User: The serine that carries the phosphopantetheine arm in acyl carrier proteins lies within this binding site, among helices bearing hydrophobic and acidic side chains. The target is an acyl carrier protein from Flavobacteriaceae, and the binder is a nanobody.

Target sequence: MKEQLIAIVKEALELENENVSLTDHLSSYESWDSLGRLSLMALIDESFDIQLSDEEFNSFETIEDLHKALVAKKQ

Starting nanobody: QVQLQESGGGLVQAGGSLRLSCVASGRGSIGVLRVWFRQAPGKERKFVAAILGKYTSYAESVKGRFTISRDNAKNTVHLQMNSLKPEDTAVYYCHSREFFSSEQYWGKGTQVTVSS

This is the structural model for those sequences.
């Protein structure tokens, strides 16, 4: 799940040429805007069959927060 | 390759409405992410609205006035623009992007002019 999530974040936020880690803060990316968030939300739904609410999605500070939420919902 | 064609632009008075359409044609995948951008003269291109599956997003300046929708059978995306203001005057571009691919497509644009 972790490696797939990092690939999805890179794709949604156009970070293909960057090192991305779970401890990275989402707000540090210039691409963390309404389009980037929509892209990420949609890719998570497509890849993991998980529909995050806007409130949940906006609560995440790091990619690790997002990962923990996805693991919790798959249980 | 995919070609995108916008239509529905024109001159309208403030408070009026227009409906833009973006038809995709050609060979290849259209891409799942469909976006409207706009560019006023001498300004940078700005995000307006996006649709991907059931997900939609809007720029704050157009929320409540514009509605994006998609007709998959016709490979067409629409932008319903209500309560138009002179500040909405711009060339409107549709954009299509496939994920995990370098392929993305832009239309030629359609002019929207809102007079006071």
């Amino acid at each position: 799940m972790k490696e797939q999530l990092i690939a999805i974040v890179k794709e949604a936020l156009e970070l293909e040429n960057e090192n991305v880690s779970l401890t990275d803060h989402l707000s540090s990316y210039e691409s963390w805007d309404s389009l980037g968030r929509l892209s990420l939300m949609a890719l998570i739904d497509e890849s993991f069959d998980i529909q995050l609410s806007d409130e949940e999605f906006n609560s995440f500070e790091t990619i690790e927060d997002l990962h923990k939420a996805l693991v919790a919902k798959k249980q | 390759q995919v070609q995108l064609q916008e239509s529905g632009g024109g001159l309208v008075q403030a408070g009026g409405s227009l409906r833009l359409s973006c038809v995709a044609s050609g060979r290849g995948s259209i891409g799942v992410l469909r976006v409207w951008f706009r560019q006023a003269p001498g300004k940078e291109r700005k995000f307006v609205a996006a649709i991907l599956g059931k997900y939609t997003s809007y720029a704050e300046s157009v929320k409540g006035r514009f509605t994006i929708s998609r007709d998959n059978a016709k490979n067409t995306v629409h932008l319903q623009m209500n309560s138009l203001k002179p500040e909405d005057t711009a060339v409107y571009y549709c954009h299509s992007r496939e994920f995990f691919s370098s392929e993305q497509y832009w239309g030629k644009g359609t002019q929207v002019t809102v007079s006071s």

How do they meet?

Model: The structures are computed, and every effect on binding is a prediction drawn from the modelled interface, with nothing measured. Numbering is sequential along each chain, with no antibody scheme. The nanobody's CDR2 lies across target Leu38, Met41, Ala42 and Asp45, while CDR3 reaches target Glu11, Glu14, Glu16 and Leu43. Binder Leu33 and Phe47 cover target Leu35, beside that serine, Ser34. Each design edits the nanobody and is compared with the parent sequence, the best so far.

User: What do K54R and Q104R do to affinity?

Model: They raise predicted affinity, and this becomes the parent sequence. In CDR2, Arg54 keeps the salt bridge that lysine makes with target Asp45. In CDR3, Arg104 grazes target Glu14, where glutamine has no lasting contact. Arginine plausibly suits this acidic surface, though either edit could be responsible.

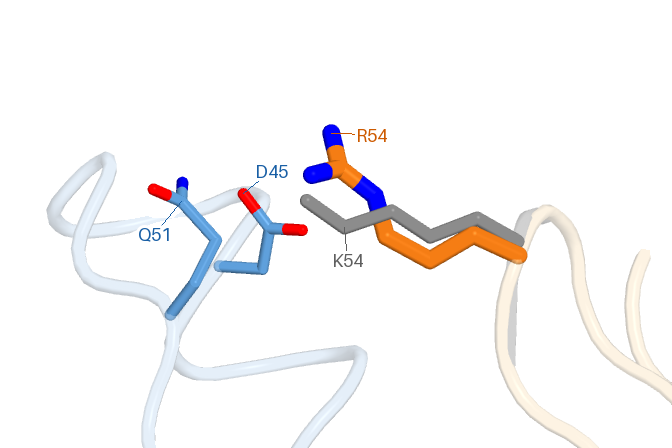
K54R near target Asp45 and Gln51, with the old side chain gray, the new one orange and target residues blue. These views use one predicted model apiece and draw its polar contacts as dashes; the text follows the consensus of the predictions, so the two can differ.

User: What's the likely effect of A50F, Y55L and F99K?

Model: Likely a large loss in binding. The model cannot place this design reliably, so its contacts are unknown. In the parent sequence, Ala50 sits near target Leu35 and Leu38, Tyr55 hydrogen-bonds to target Asp45, and Phe99 rests against target Leu43. Crowding, a missing hydroxyl or a partly buried charge could each hurt.

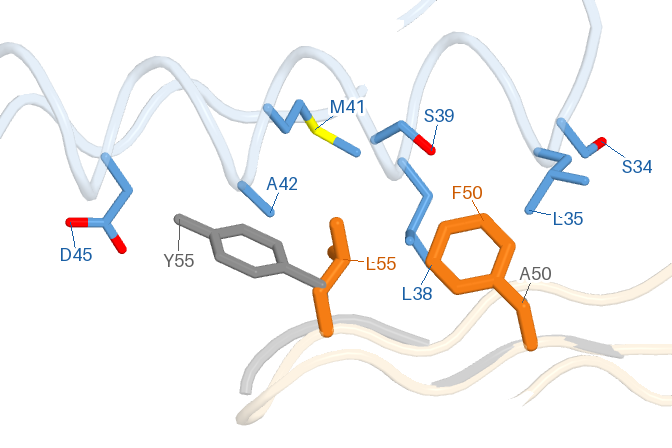
Y55L and A50F, laid onto the parent sequence's pose, near target Leu35, Leu38, Met41 and Asp45.

User: If R97K and F100D were made, would binding suffer?

Model: Yes, binding is predicted to suffer. Arg97 in CDR3 forms salt bridges with target Glu11 and Glu14 and hydrogen-bonds to the Glu11 backbone, whereas lysine holds only Glu14. Asp100 gives up phenylalanine's packing against target Ile8 and Glu11 and brings a negative charge close to Glu11. Both edits probably weaken the hold on that glutamate.

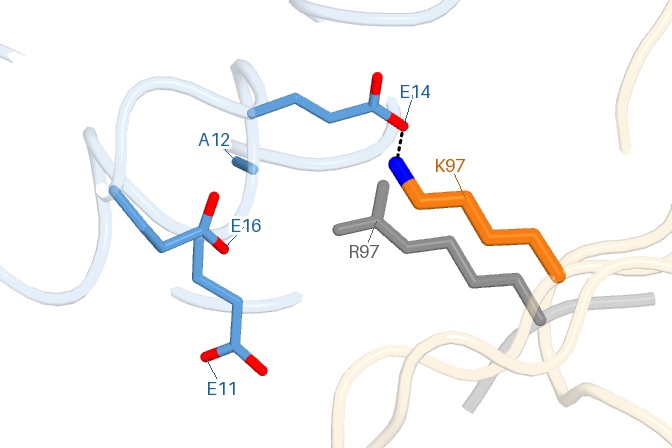
R97K beside target Glu11, Glu14 and Glu16.

User: How do R54D and S57Q affect affinity?

Model: They reduce it in the prediction. Asp54 loses the salt bridge to target Asp45, as expected when an acid faces an acid. Gln57 still lies against target Ser34 and Leu38 but lacks serine's hydrogen bond to the Ser34 backbone. The charge reversal is a plausible cause, although it isn't isolated.

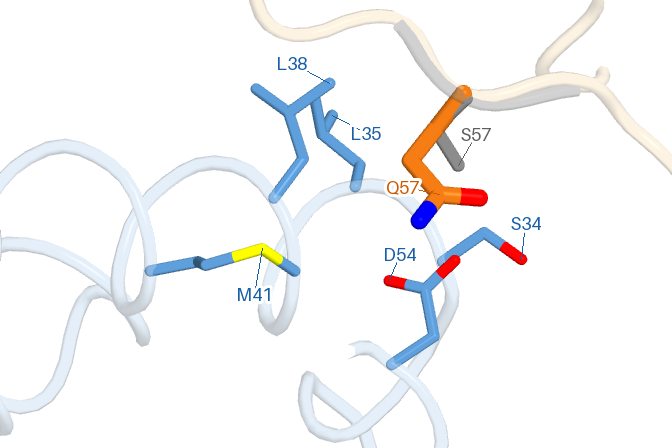
S57Q near target Ser34, Leu35 and Leu38.

User: What should I expect from I30R and S57T?

Model: Likely a gain in binding, so both edits enter the parent sequence. Position 30 in CDR1 has no persistent target contact before or after. Thr57 stays against target Ser34 and Leu38 without the backbone hydrogen bond, so that bond appears dispensable. The contacts don't explain the gain, though added positive charge may help.

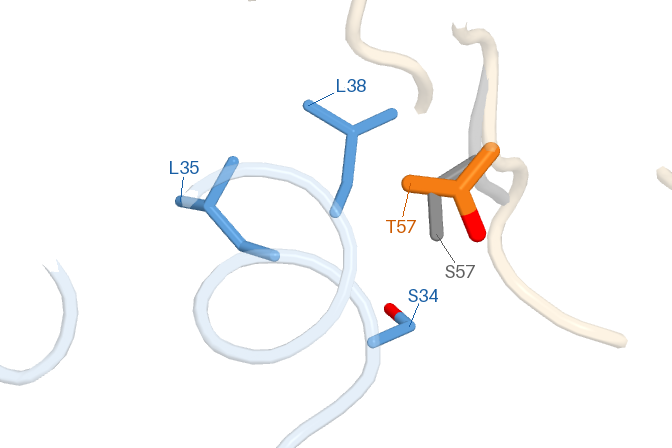
S57T beside target Ser34, Leu35 and Leu38.

User: Would V35T, T57P and F100L hurt binding?

Model: Yes, the prediction is far worse, with no trustworthy placement of the nanobody. In the parent sequence, binder Val35 brushes target Leu35, Thr57 meets target Ser34 and Leu38, and Phe100 lies against target Glu11. Proline might distort the end of CDR2, but the added polarity at 35 and the lost ring at 100 are also suspects.

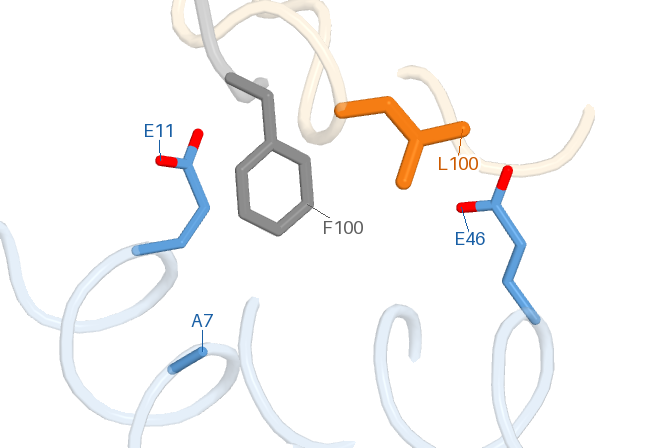
F100L with target Ala7, Glu11 and Glu46.

User: What happens to affinity with L52Q and R104G?

Model: Predicted affinity falls. Leu52 in CDR2 covers target Leu38 and Ala42, while glutamine keeps only Ala42, and a polar amide probably suits this greasy patch poorly. Gly104 also removes a positive charge and the light contact with target Glu14.

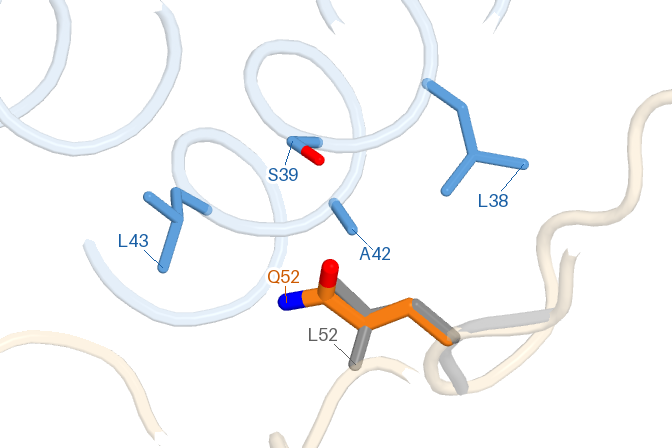
L52Q among target Leu38, Ser39, Ala42 and Leu43.

User: What's the likely effect of Y58D and F100Y?

Model: Likely no real change, and the parent sequence stays. Tyr58, at the end of CDR2, only skims target Ser34, so aspartate has little contact to lose. Tyr100 preserves phenylalanine's packing and backbone hydrogen bond with target Glu11, suggesting that either ring fits.

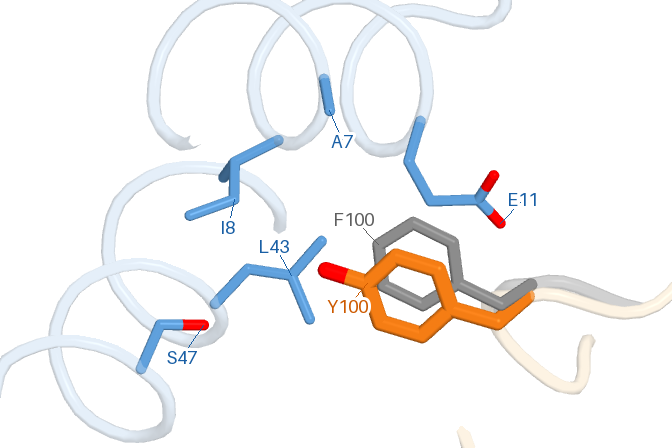
F100Y near target Ile8, Glu11 and Leu43.

User: With F99M and R104H, would binding suffer?

Model: No, it is predicted to hold steady, and neither edit is kept from this design. Met99 retains phenylalanine's contacts with target Glu11 and Leu43 but leaves Ser39. Binder Leu52 now reaches that serine and Phe100 reaches Leu43, perhaps compensating. His104, like arginine, only grazes target Glu14.

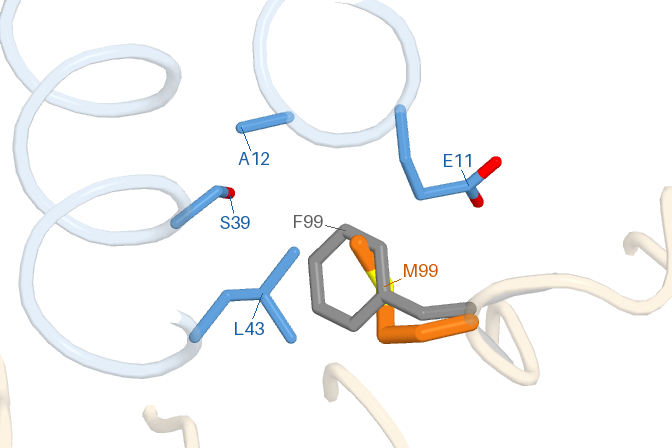
F99M beside target Glu11, Ser39 and Leu43.

User: What do G53L and T56I do to affinity?

Model: They raise it in the model, giving a new parent sequence. Gly53 in CDR2 offers the target no side chain, whereas leucine settles against target Ala42 and Glu46. Position 56 stays at the fringe of target Leu38. The added packing at 53 is the natural explanation, but the edits arrive together.

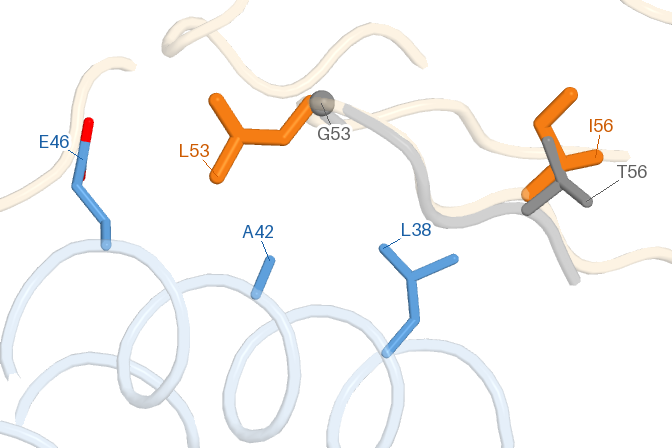
G53L and T56I with target Leu38, Ala42 and Glu46.

User: What would G28L, G31I and F99M be expected to do?

Model: Likely improve binding, and all are carried forward. In CDR1, Ile31 gains contact with target Glu46, and neighbouring Arg30 now forms a salt bridge to it. Leu28 stays clear of the target. Met99 again leaves target Ser39, while binder Leu52 shifts from target Leu38 to Ser39 and Phe100 gains target Leu43. Since F99M appears in the previous neutral design, the CDR1 edits are the likelier source.

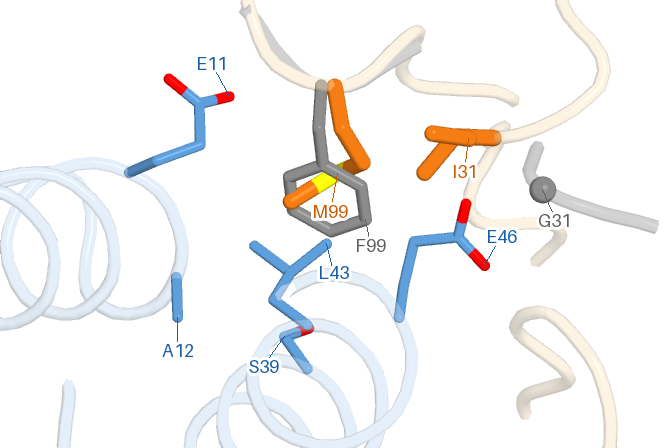
F99M and G31I near target Glu11, Leu43 and Glu46.

User: If L53Y, R54L and T57I were made, would binding suffer?

Model: Yes, the model expects weaker binding. Tyr53 trades target Ala42 for Asp45 while keeping Glu46. Leu54 cannot form the salt bridge to Asp45, and Ile57 keeps target Leu38 but loses Ser34. Binder Phe100 picks up target Ile8, apparently too little to offset these CDR2 changes.

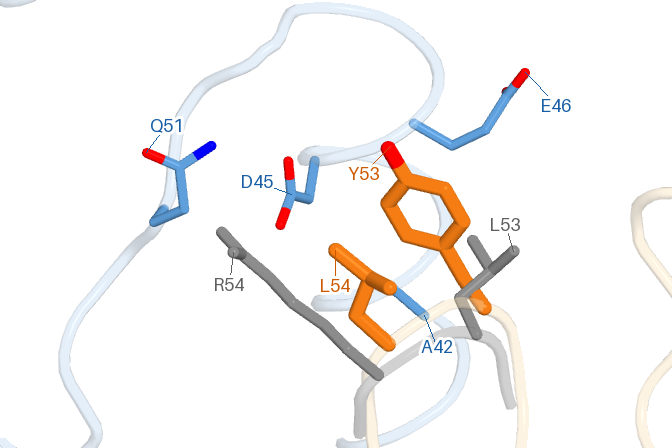
L53Y and R54L beside target Ala42, Asp45 and Glu46.

User: How does affinity respond to R54L, Y55L and R97H?

Model: It drops sharply in the prediction. Leu55 still covers target Leu38, Met41 and Ala42, but both the hydrogen bond and the salt bridge to target Asp45 disappear. His97 hydrogen-bonds to target Glu11 in place of arginine's salt bridges with Glu11, Glu14 and Glu16. Binder Thr57 also leaves target Ser34. Both acidic regions lose their partners, which a new bridge from Arg104 to target Glu16 does not seem to repair.

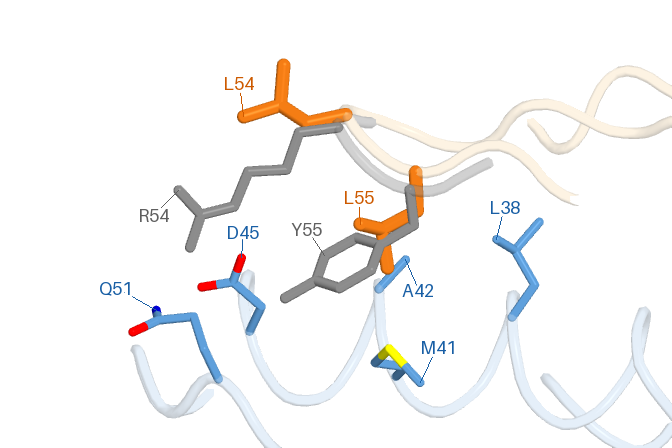
Y55L and R54L near target Leu38, Met41, Ala42 and Asp45.

User: What's the likely effect of Y55D, F100Y and R104K?

Model: Likely a loss in binding. Asp55 keeps only target Ala42 from tyrosine's broad footprint and puts a like charge beside target Asp45. Tyr100 preserves the existing contacts, and Lys104 gains a salt bridge to target Glu14, so Y55D is the most probable cause.

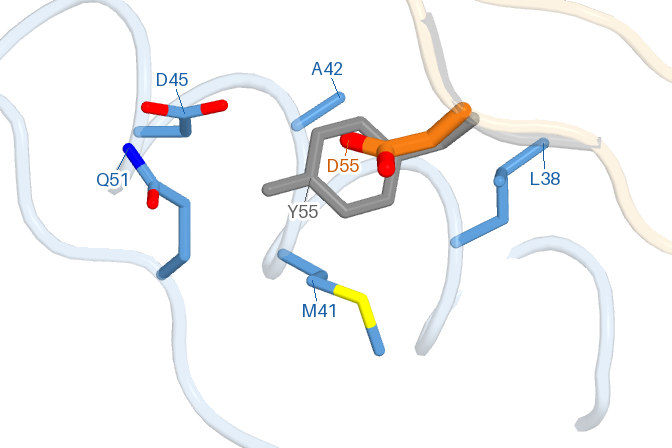
Y55D facing target Leu38, Met41, Ala42 and Asp45.

User: Would binding suffer with R97Y and S101G?

Model: Yes, it is predicted to weaken. Tyr97 offers a hydrogen bond to target Glu16, replacing arginine's network across Glu11, Glu14 and Glu16. Position 101 in CDR3 only brushes target Glu11 either way. The lost charge pairing probably matters most, though glycine could also loosen the loop.

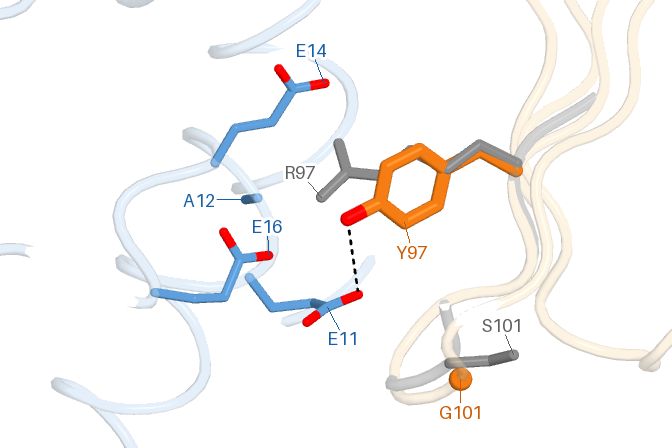
R97Y and S101G near target Glu11, Glu14 and Glu16.

User: What do R54F and Y55L do to affinity?

Model: They lower predicted affinity. Phe54 finds no stable contact, and Leu55 keeps the hydrophobic contacts but lets go of target Asp45. Again Thr57 leaves target Ser34 and Arg104 bridges to target Glu16. The loss is milder than with R54L, Y55L and R97H, which suggests that keeping Arg97 helps, although position 54 differs too.

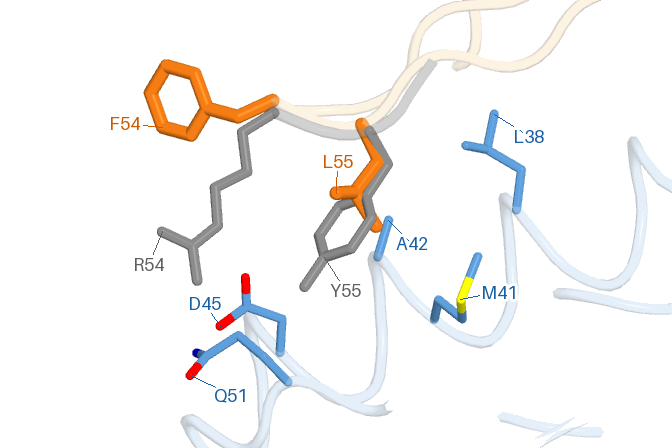
Y55L and R54F beside target Leu38, Met41, Ala42 and Asp45.

User: What's expected from A50Y and S101R?

Model: Likely a large loss in binding. Tyr50 presses against target Leu35 and Leu38 and hydrogen-bonds to the backbone of Leu35 and Ser39, far more contact than alanine makes. Arg101 loses serine's slight contact with target Glu11, while Thr57 leaves target Ser34 and Phe100 gains target Ile8. These contacts don't readily explain the drop. A ring at 50 may wedge the surfaces apart, which would also fit the design containing A50F.

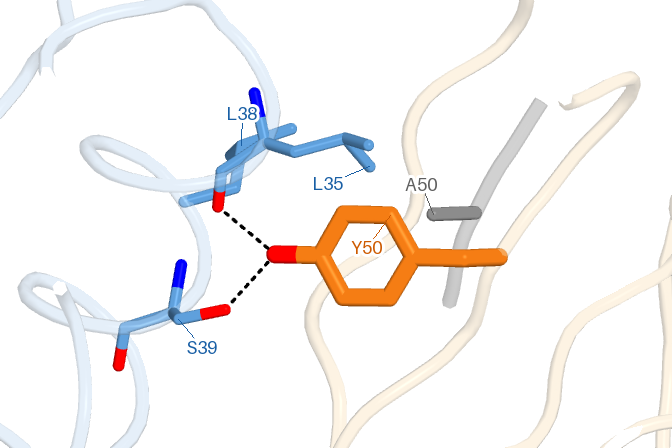
A50Y against target Leu35, Leu38 and Ser39.

User: If M99R and F100K were made, would binding suffer?

Model: Yes, the prediction is for weaker binding. Arg99 gains a salt bridge to target Glu11 and still touches Leu43. Lys100 keeps the backbone hydrogen bond to Glu11 but loses the ring's packing against both residues. Binder Arg97 also loses its bond to the Glu11 backbone and its packing against target Glu14. Extra positive charge here seems a poor exchange for hydrophobic contact.

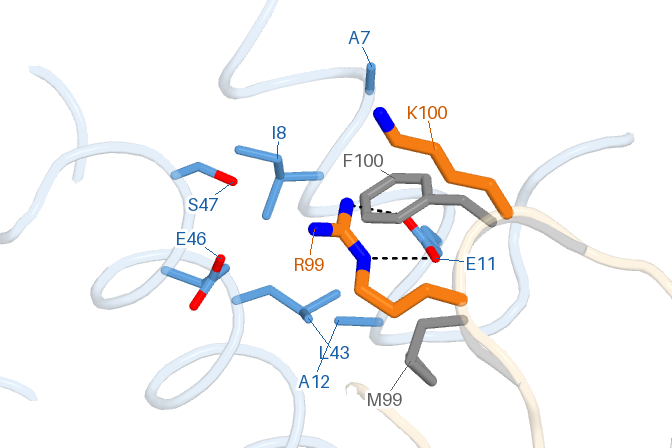
M99R and F100K near target Glu11, Leu43 and Glu46.

User: Which design is best overall, and what does this target want?

Model: The best carries G28L, I30R, G31I, G53L, K54R, T56I, S57T, F99M and Q104R. It has a confidently modelled interface and is predicted to bind far better than the starting nanobody.

Final nanobody: QVQLQESGGGLVQAGGSLRLSCVASGRLSRIVLRVWFRQAPGKERKFVAAILLRYITYAESVKGRFTISRDNAKNTVHLQMNSLKPEDTAVYYCHSREMFSSERYWGKGTQVTVSS

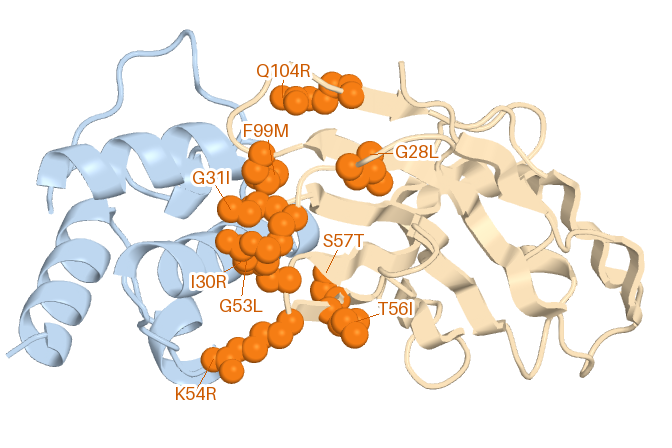
The final complex, with the target pale blue, the binder pale orange and side chains that differ from the start as orange spheres.

The predictions favor a hydrophobic centre with positive charges placed at its acidic edges, though edits made together leave individual credit uncertain. Arg97 serves target Glu11, Glu14 and Glu16. Arg54 and the Tyr55 hydroxyl hold target Asp45, while that tyrosine's ring covers target Leu38, Met41 and Ala42. Arg30, Ile31 and Leu53 gather around target Glu46.

Between these, the model prefers leucine at binder position 52, methionine or phenylalanine at 99, an aromatic ring at 100 and a small residue such as threonine at 57. Binder Leu33, Val35 and Phe47 cover target Leu35.

The predictions argue against replacing Arg97, even with lysine, and against losing Tyr55 or the positive charge at 54. They also disfavor rings at 50, glutamine at 52, proline at 57 and charged side chains at 99 or 100.